This site asks a binder to cover greasy and charged surface at once. On the target, a Verruc_Plancto-restricted protein from a Planctomycetota bacterium, helices and nearby loops place leucines beside aspartate, glutamate and arginine. Burying a leucine is generally favorable, but taking water away from a charged neighbor is costly unless a polar partner takes its place.

Target sequence: MNDALEERLGTLCRRDPRYTRNAYTFVLEALDRTIQRLEAARTTSRHVGGKELLAGIRDFGRERFGPMAKEVFNHWGVLATEDFGQIVFNMISIGLLQRRPQDSIQDFADGYDFERVFERDYRVRVPWEELKS

Starting nanobody (VHH): QVQLAESGGGLVQAGGSLRLSCAASGRTSGILTMGWFRQAPGKERDFVAGIWIFNGNTYYADSVKGRFTITRDNYKNTLYLQMDSLKPEDTAVYYCKGFVISGDNDGLYYVWGQGTLVTVSS

Co-folded model of the target and the binder:
């Protein structure tokens, strides 16, 4: 049990009841995996911008939940990418994450549509889609 | 603060097996993720495997999937990497990494072990 994280999740959920504990732990997991994928090879913590984090959330959401990712996010109170932005800034507000001057909640606005990314694009991600990337 | 110490490295023949350990000490209650990275001579560190402590989710690099298994001892805060079907290209210094919530400055940081050498001979 990670008591330090549990205390912080309690504070977050009390201050903003829109989002569940799972929304925050998912974003923290996605952040760590995004940093790993950016291959920060050498040293210290690497700060991830909002665009990179949203891409990581998309990929890890597909990996963990597949076509059910939208429904899972909605259960957490997350209806659009803007909600992930609010979650990140809630964590900044209690000191769990650090903000750089270039970080803006606006980086999460108009990121992607959950239905398109997790339901429509998932069904057309068969082999030829890999050839386009 | 958190400290990580790797052990279990050594010389092994191709096709063989080896088990690495990473013992975490200090303020281990703040550890969110533990994982393994490796660095071959002249190359950058590459991700090998990781585990998210909160839910036990595991992640593997494609090059080791099916051959390596990451586990942890919840009681001892010790991370293990079971390496089977080893190949010469697995030769590297293996580093343990922790993703940690700070108690002092209320932020997140990474901590690295000193590394343990794995040599796979043909």
């Amino acid at each position: 049990m990670n008591d330090a994280l549990e205390e912080r999740l309690g504070t977050l959920c009390r201050r903003d009841p829109r989002y569940t504990r799972n929304a925050y732990t998912f974003v923290l997991e996605a952040l760590d995996r995004t940093i790993q994928r950016l291959e920060a090879a050498r040293t210290t913590s690497r700060h991830v911008g909002g665009k990179e984090l949203l891409a990581g959330i998309r990929d890890f959401g597909r990996e963990r939940f597949g076509p059910m990712a939208k429904e899972v996010f909605n259960h957490w109170g997350v209806l659009a990418t803007e909600d992930f932005g609010q979650i990140v800034f809630n964590m900044i507000s209690i000191g769990l994450l650090q903000r750089r001057p270039q970080d803006s909640i606006q980086d999460f606005a108009d990121g992607y549509d959950f239905e398109r990314v997790f339901e429509r694009d998932y069904r057309v991600r068969v082999p030829w889609e890999e050839l386009k990337s | 603060q958190v400290q990580l110490a790797e052990s279990g490295g050594g010389l092994v023949q191709a096709g063989g097996s080896l088990r690495l350990s990473c013992a975490a000490s200090g303020r281990t209650s703040g550890i969110l993720t533990m994982g393994w990275f490796r660095q071959a001579p002249g190359k950058e560190r590459d991700f090998v495997a990781g585990i998210w402590i909160f839910n036990g989710n595991t992640y593997y690099a494609d090059s080791v999937k099916g051959r390596f298994t990451i586990t942890r001892d919840n009681y001892k805060n010790t991370l293990y990497l079971q390496m089977d079907s080893l190949k010469p290209e697995d030769t590297a210094v293996y580093y343990c990494k922790g993703f940690v919530i700070s108690g002092d400055n209320d932020g997140l940081y990474y901590v690295w072990g000193q590394g343990t050498l794995v040599t796979v001979s043909s």

All structures and outcomes described here are computed predictions, and none comes from an experiment. Residues are numbered sequentially along each chain, without an antibody numbering scheme. Every replacement is in the binder, whose binding loops are CDR1, CDR2 and CDR3. Each candidate is built from the best design so far and compared with it.

## Candidate 1: F54V

F54V in CDR2 gives a predicted loss. Binder Phe54 rests against target Leu5 and Thr25, whereas the valine version cannot be placed reliably on the target. With no new contacts to inspect, the cause stays open, and the starting design is kept.

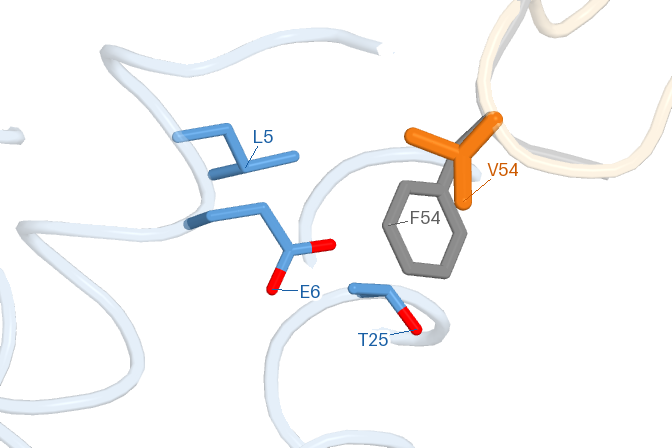
F54V is laid onto the earlier pose, with the old side chain gray, the new one orange and target Leu5, Glu6 and Thr25 blue. Throughout, dashed lines are the polar contacts of just the one model drawn; the discussion ignores those that don't recur across predictions.

## Candidate 2: Y59S and I101V

Together, Y59S in CDR2 and I101V in CDR3 are predicted to diminish binding. Binder Tyr59 hydrogen-bonds to target Glu29 and lies against Arg33, while binder Ile101 meets target Arg8 and Leu96. The candidate has no dependable pose. The shorter side chains may fail to reach these partners, but their effects cannot be separated. Neither is kept.

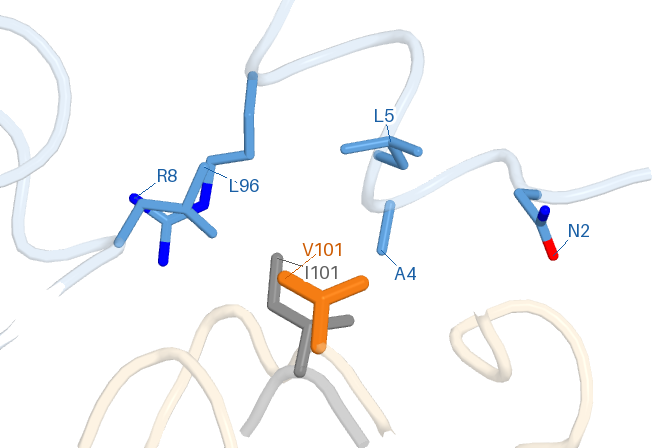
I101V is shown near target Ala4, Leu5, Arg8 and Leu96.

## Candidate 3: G107S

The CDR3 replacement G107S brings a predicted loss. Binder Gly107 makes a backbone-to-backbone hydrogen bond with target Gly95, and with serine the placement of the binder becomes uncertain. Glycine allows backbone angles that other residues disfavor, which this close approach may require. Gly107 stays.

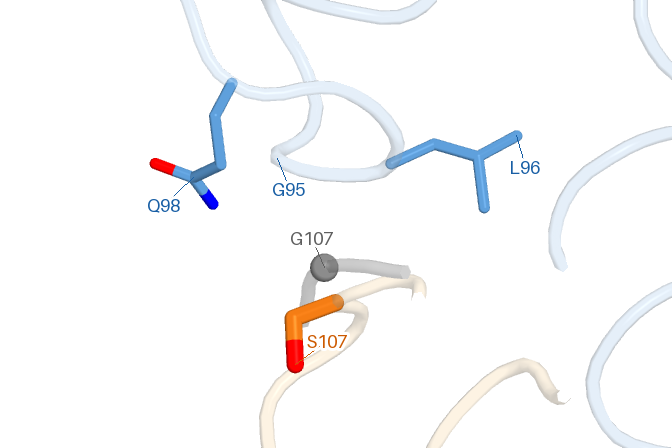
G107S appears beside target Gly95, Leu96 and Gln98.

## Candidate 4: W52F

W52F in CDR2 is predicted to boost binding. The tryptophan lies on target Leu28 and Glu29, and the phenylalanine on Thr25 and Glu29. Binder Leu32 now reaches target Leu28, while binder Ile101 trades target Arg8 for Leu5. The smaller ring may let neighboring nonpolar side chains settle onto the target's leucines. W52F is carried forward.

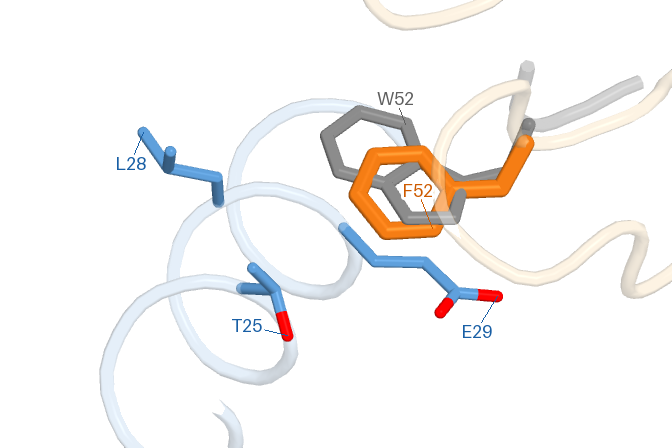
W52F is drawn with target Thr25, Leu28 and Glu29.

## Candidate 5: L32M and S102L

Pairing L32M in CDR1 with S102L in CDR3 produces a large predicted loss. Binder Leu32 sits against target Leu5 and Leu28, and binder Ser102 only grazes target Arg8. No trustworthy pose emerges afterward. Methionine may fit the leucine patch less well, or the new leucine may crowd the arginine, but the pair does not distinguish these possibilities. Both are dropped.

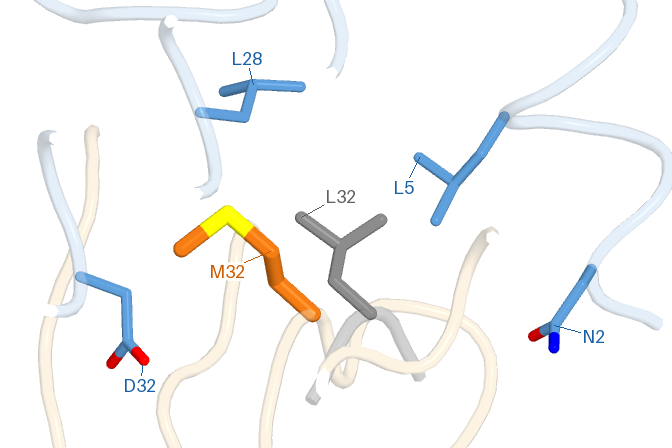
L32M is shown among target Asn2, Leu5, Leu28 and Asp32.

## Candidate 6: F99L and I101M

F99L and I101M, both in CDR3, yield a predicted gain. Binder Leu99 keeps the contact that phenylalanine makes with target Asp32. Binder Met101 retains target Leu5 and Leu96 and adds Ala4, and binder Asn105 comes to rest on target Gly95. Flexible methionine plausibly follows this nonpolar surface better, although the credit belongs to the pair. Both enter the best design so far.

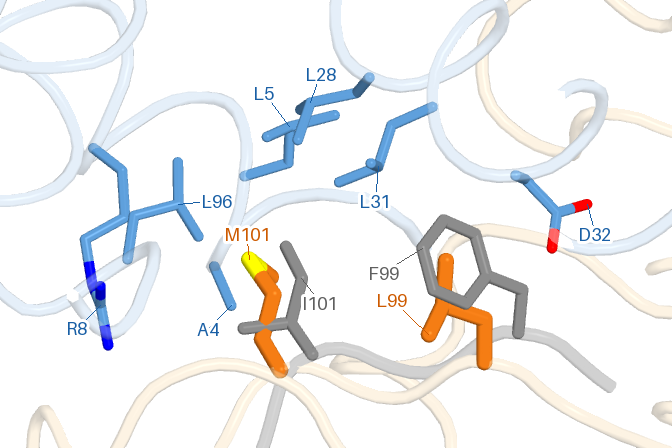
F99L and I101M appear with target Ala4, Leu5, Asp32 and Leu96.

## Candidate 7: N105Y

N105Y in CDR3 is predicted to diminish binding sharply. The asparagine hydrogen-bonds to target Arg8 and touches Gly95, whereas tyrosine only leans on Arg8. Elsewhere, binder Met101 gains contact with target Arg8, and binder Tyr59 moves its hydrogen bond from target Asp32 to Glu29. Extra packing around the arginine seems a poor substitute for a compact hydrogen-bond acceptor. Asn105 is retained.

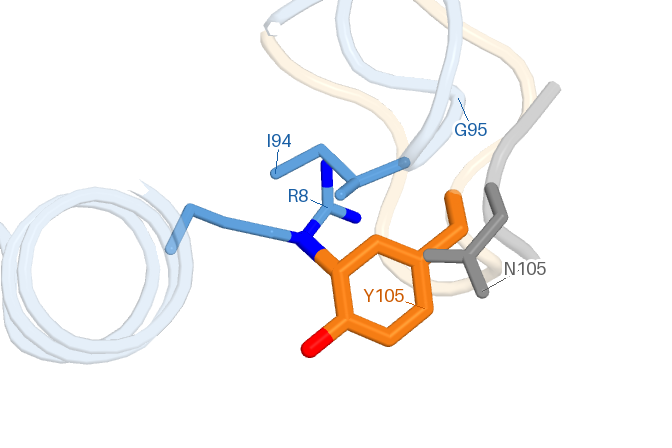
N105Y is drawn beside target Arg8, Ile94 and Gly95.

## Candidate 8: G30N and T33S

The CDR1 pair G30N and T33S gives a predicted gain. Binder Gly30 has no steady partner, while Asn30 brushes target Asn2 and Ala4. Binder Ser33 preserves threonine's hydrogen bond to target Asp32 without its packing contact, so removing the methyl group may ease a tight fit.

Binder Tyr59 gains contact with target Phe60 and switches its hydrogen bond from Asp32 to Glu29. That switch also occurs in candidate 7, so it does not explain the outcome alone. Neither replacement is isolated, and both are carried forward.

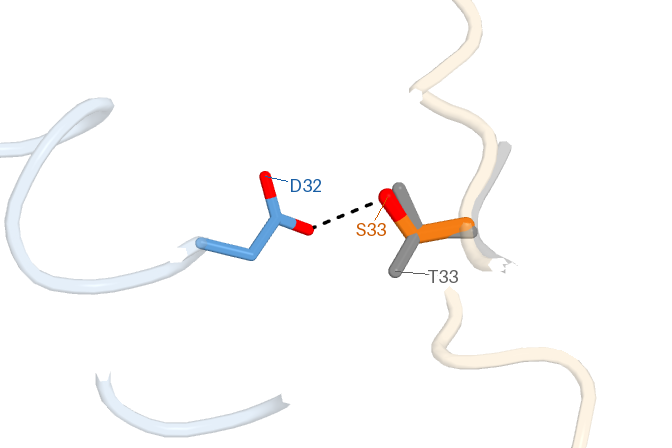
T33S is shown next to target Asp32.

## Candidate 9: F54I and N55G

With F54I and N55G in CDR2, predicted binding is essentially unchanged. Binder Phe54 by now spans target Leu5, Glu6, Leu9 and Thr25, of which isoleucine keeps Leu5 and Thr25. Glycine gives up the hydrogen bond from binder Asn55 to target Glu29. Either these lost contacts matter little or the replacements offset each other. The best design so far stands.

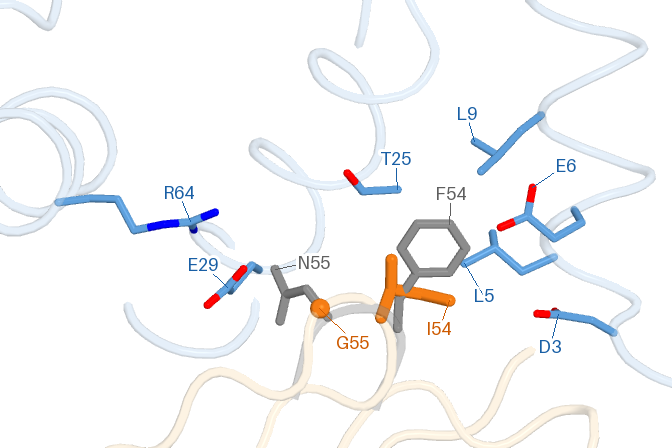
F54I and N55G appear with target Leu5, Glu6, Leu9, Thr25 and Glu29.

## Candidate 10: F54V and L99R

Combining F54V in CDR2 with L99R in CDR3 leads to a predicted loss. Binder Val54 only skims target Leu5 and Thr25, in place of phenylalanine's broad contact. Where binder Leu99 simply touches target Asp32, arginine forms a salt bridge and also reaches target Ile35, but binder Tyr110 loses its hydrogen bond to that aspartate. The arginine may displace an existing partner, though F54V is unfavorable alone in candidate 1 and could account for the result. Neither is kept.

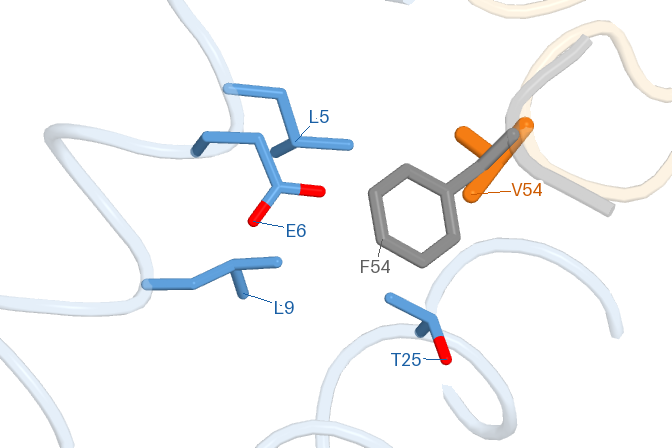
F54V is drawn with target Leu5, Glu6, Leu9 and Thr25.

## Candidate 11: F54P

F54P in CDR2 is predicted to boost binding. Proline keeps target Leu5 while giving up Glu6, Leu9 and Thr25, and binder Asn57 gains contact with target Arg64. The extent of contact at position 54 therefore does not explain the outcomes there. Proline restricts the backbone and may favor a useful loop shape in a way that valine, isoleucine and phenylalanine do not. F54P joins the best design so far.

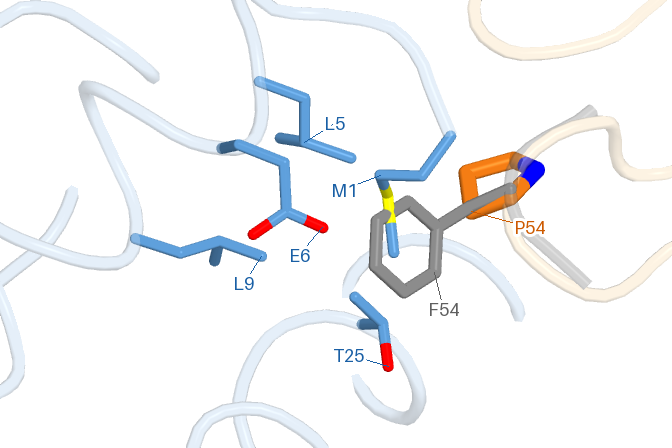
F54P is shown near target Leu5, Glu6, Leu9 and Thr25.

## Candidate 12: F52W and L99W

F52W in CDR2 and L99W in CDR3 bring a large predicted loss. Beforehand, binder Phe52 covers target Leu28 and Glu29, and binder Leu99 meets target Asp32. The candidate adopts a different pose, with its Trp52 on target Phe65, Gly66 and Pro67 and its Trp99 on target Pro67 and Met68. The original interface probably lacks room for both bulky rings. The pair is discarded.

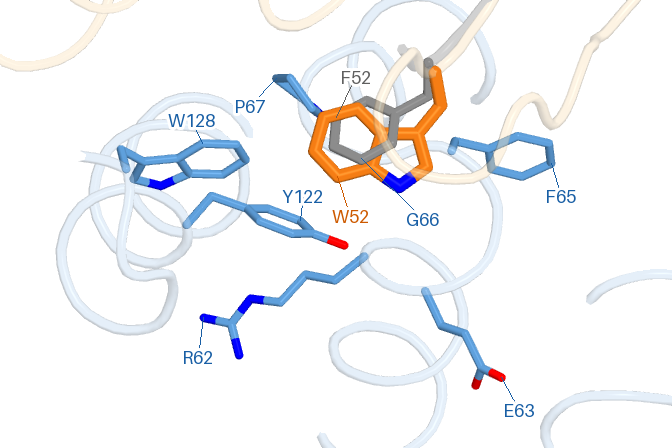
F52W appears near target Phe65, Gly66 and Pro67, with the old binder laid onto the new pose.

## Candidate 13: S33V

For S33V in CDR1, the predicted loss is large. Binder Ser33 hydrogen-bonds to target Asp32, and the valine version finds no reliable placement. Threonine is close to valine in size and also makes this bond, which points to the missing hydroxyl as the likely cause. Ser33 stays.

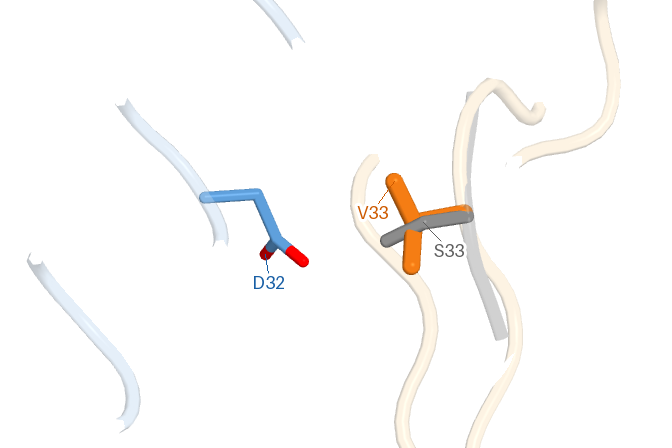
S33V is drawn beside target Asp32.

## Candidate 14: F52N

F52N in CDR2 is predicted to diminish binding greatly. It removes the ring that lies over target Leu28 and Glu29, and the resulting complex is too uncertain to assign contacts. A short polar amide is probably poor cover for the leucine and the carbon stem of the glutamate. Phe52 is retained.

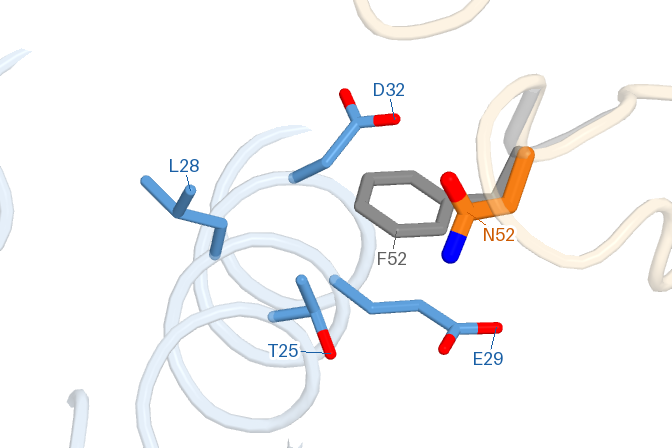
F52N is laid onto the earlier pose, near target Thr25, Leu28, Glu29 and Asp32.

## Candidate 15: F52D

At the same position, F52D gives a large predicted loss. The binder changes pose, and its residue 52 leaves target Leu28 and Glu29 to touch Pro67 and Tyr122, hydrogen-bonding to the latter. Repulsion from target Glu29 and Asp32 may contribute, but neutral asparagine also fares badly, so loss of the nonpolar ring is the simpler inference. The replacement is dropped.

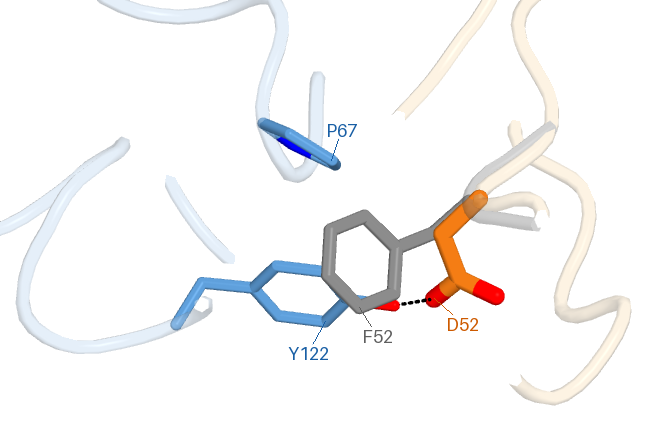
F52D is shown with target Pro67 and Tyr122, with the old binder laid onto the new pose.

## Candidate 16: N30M and M101Y

N30M in CDR1 with M101Y in CDR3 is predicted to diminish binding. Binder Met30 rests on target Ala4, which asparagine only brushes. Binder Tyr101 keeps methionine's contacts with target Ala4, Arg8 and Leu96 and adds a hydrogen bond to Arg8, but loses Leu5. Binder Phe37 also parts from target Gln36, and the backbone of binder Ser102 no longer bonds to target Arg8. The local additions seem to cost fit elsewhere, though neither replacement can be singled out. Both are set aside.

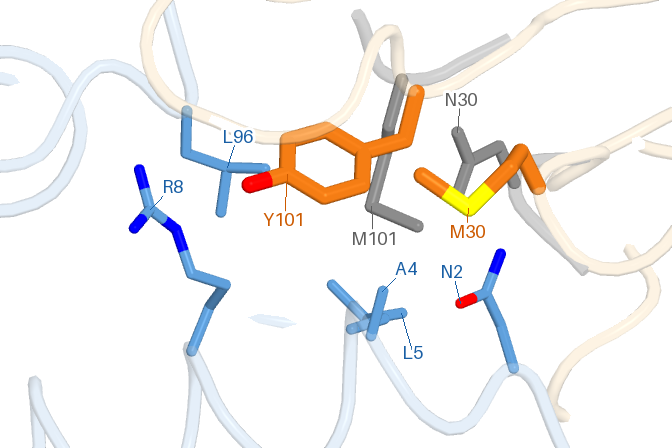
N30M and M101Y appear with target Asn2, Ala4, Leu5, Arg8 and Leu96.

## Candidate 17: L99W and M101L

The CDR3 pair L99W and M101L produces a large predicted loss. Binder Leu99 and Met101 face target Asp32 and the patch around Leu5, respectively. In the candidate's altered pose, its Trp99 meets target Pro67, Met68 and Glu119, and its Leu101 meets target Arg123. Candidate 12 also contains L99W and also changes pose, suggesting excess bulk at position 99, although L99W is never tested alone. Neither replacement is kept.

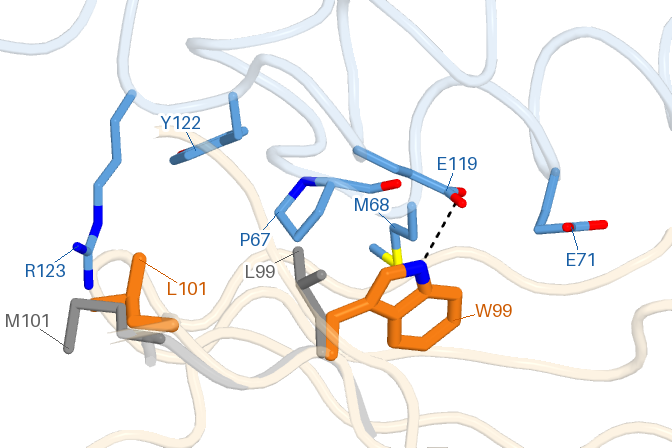
L99W and M101L are drawn near target Pro67, Met68, Glu119 and Arg123, with the old binder laid onto the new pose.

## The best design overall

Candidate 11 is the overall best, carrying G30N, T33S, W52F, F54P, F99L and I101M. It shows a large predicted gain over the start, and its interface is modelled with confidence.

Final sequence: QVQLAESGGGLVQAGGSLRLSCAASGRTSNILSMGWFRQAPGKERDFVAGIFIPNGNTYYADSVKGRFTITRDNYKNTLYLQMDSLKPEDTAVYYCKGLVMSGDNDGLYYVWGQGTLVTVSS

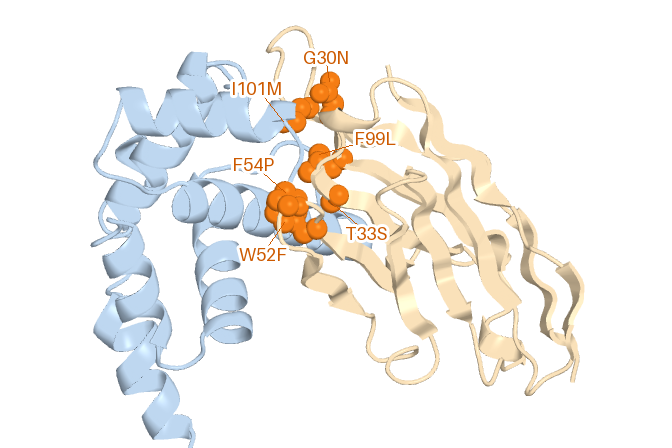
The final complex has the target in pale blue and the binder in pale orange, with side chains that differ from the start as orange spheres.

## What this target wants

The predictions favor moderately sized nonpolar side chains at the center of the interface. Binder Phe52 covers target Leu28 and Glu29, and binder Leu32, Pro54 and Met101 gather around target Leu5. Phe52 and Pro54 are each supported by a single replacement, while Leu99 and Met101 are supported as a pair.

They also favor neutral hydrogen-bonding partners for the nearby charges: hydroxyls at binder Ser33 and Tyr110 for target Asp32, binder Asn57 and Tyr59 for target Glu29, and the amide of binder Asn105 for target Arg8. Glycine at binder position 107 suits the backbone contact with target Gly95. Other modelled contacts remain untested, including binder framework Phe37 and Phe47 against target Gln36, and salt bridges from binder Glu44 and Lys97 to target Arg42 and Glu39, respectively.

On the binder, the predictions disfavor tryptophan or short polar side chains at 52, valine at 33 or 54, tyrosine at 105, serine at 107 and probably tryptophan at 99. They favor preserving the existing fit and hydrogen bonds over adding a polar contact that displaces them.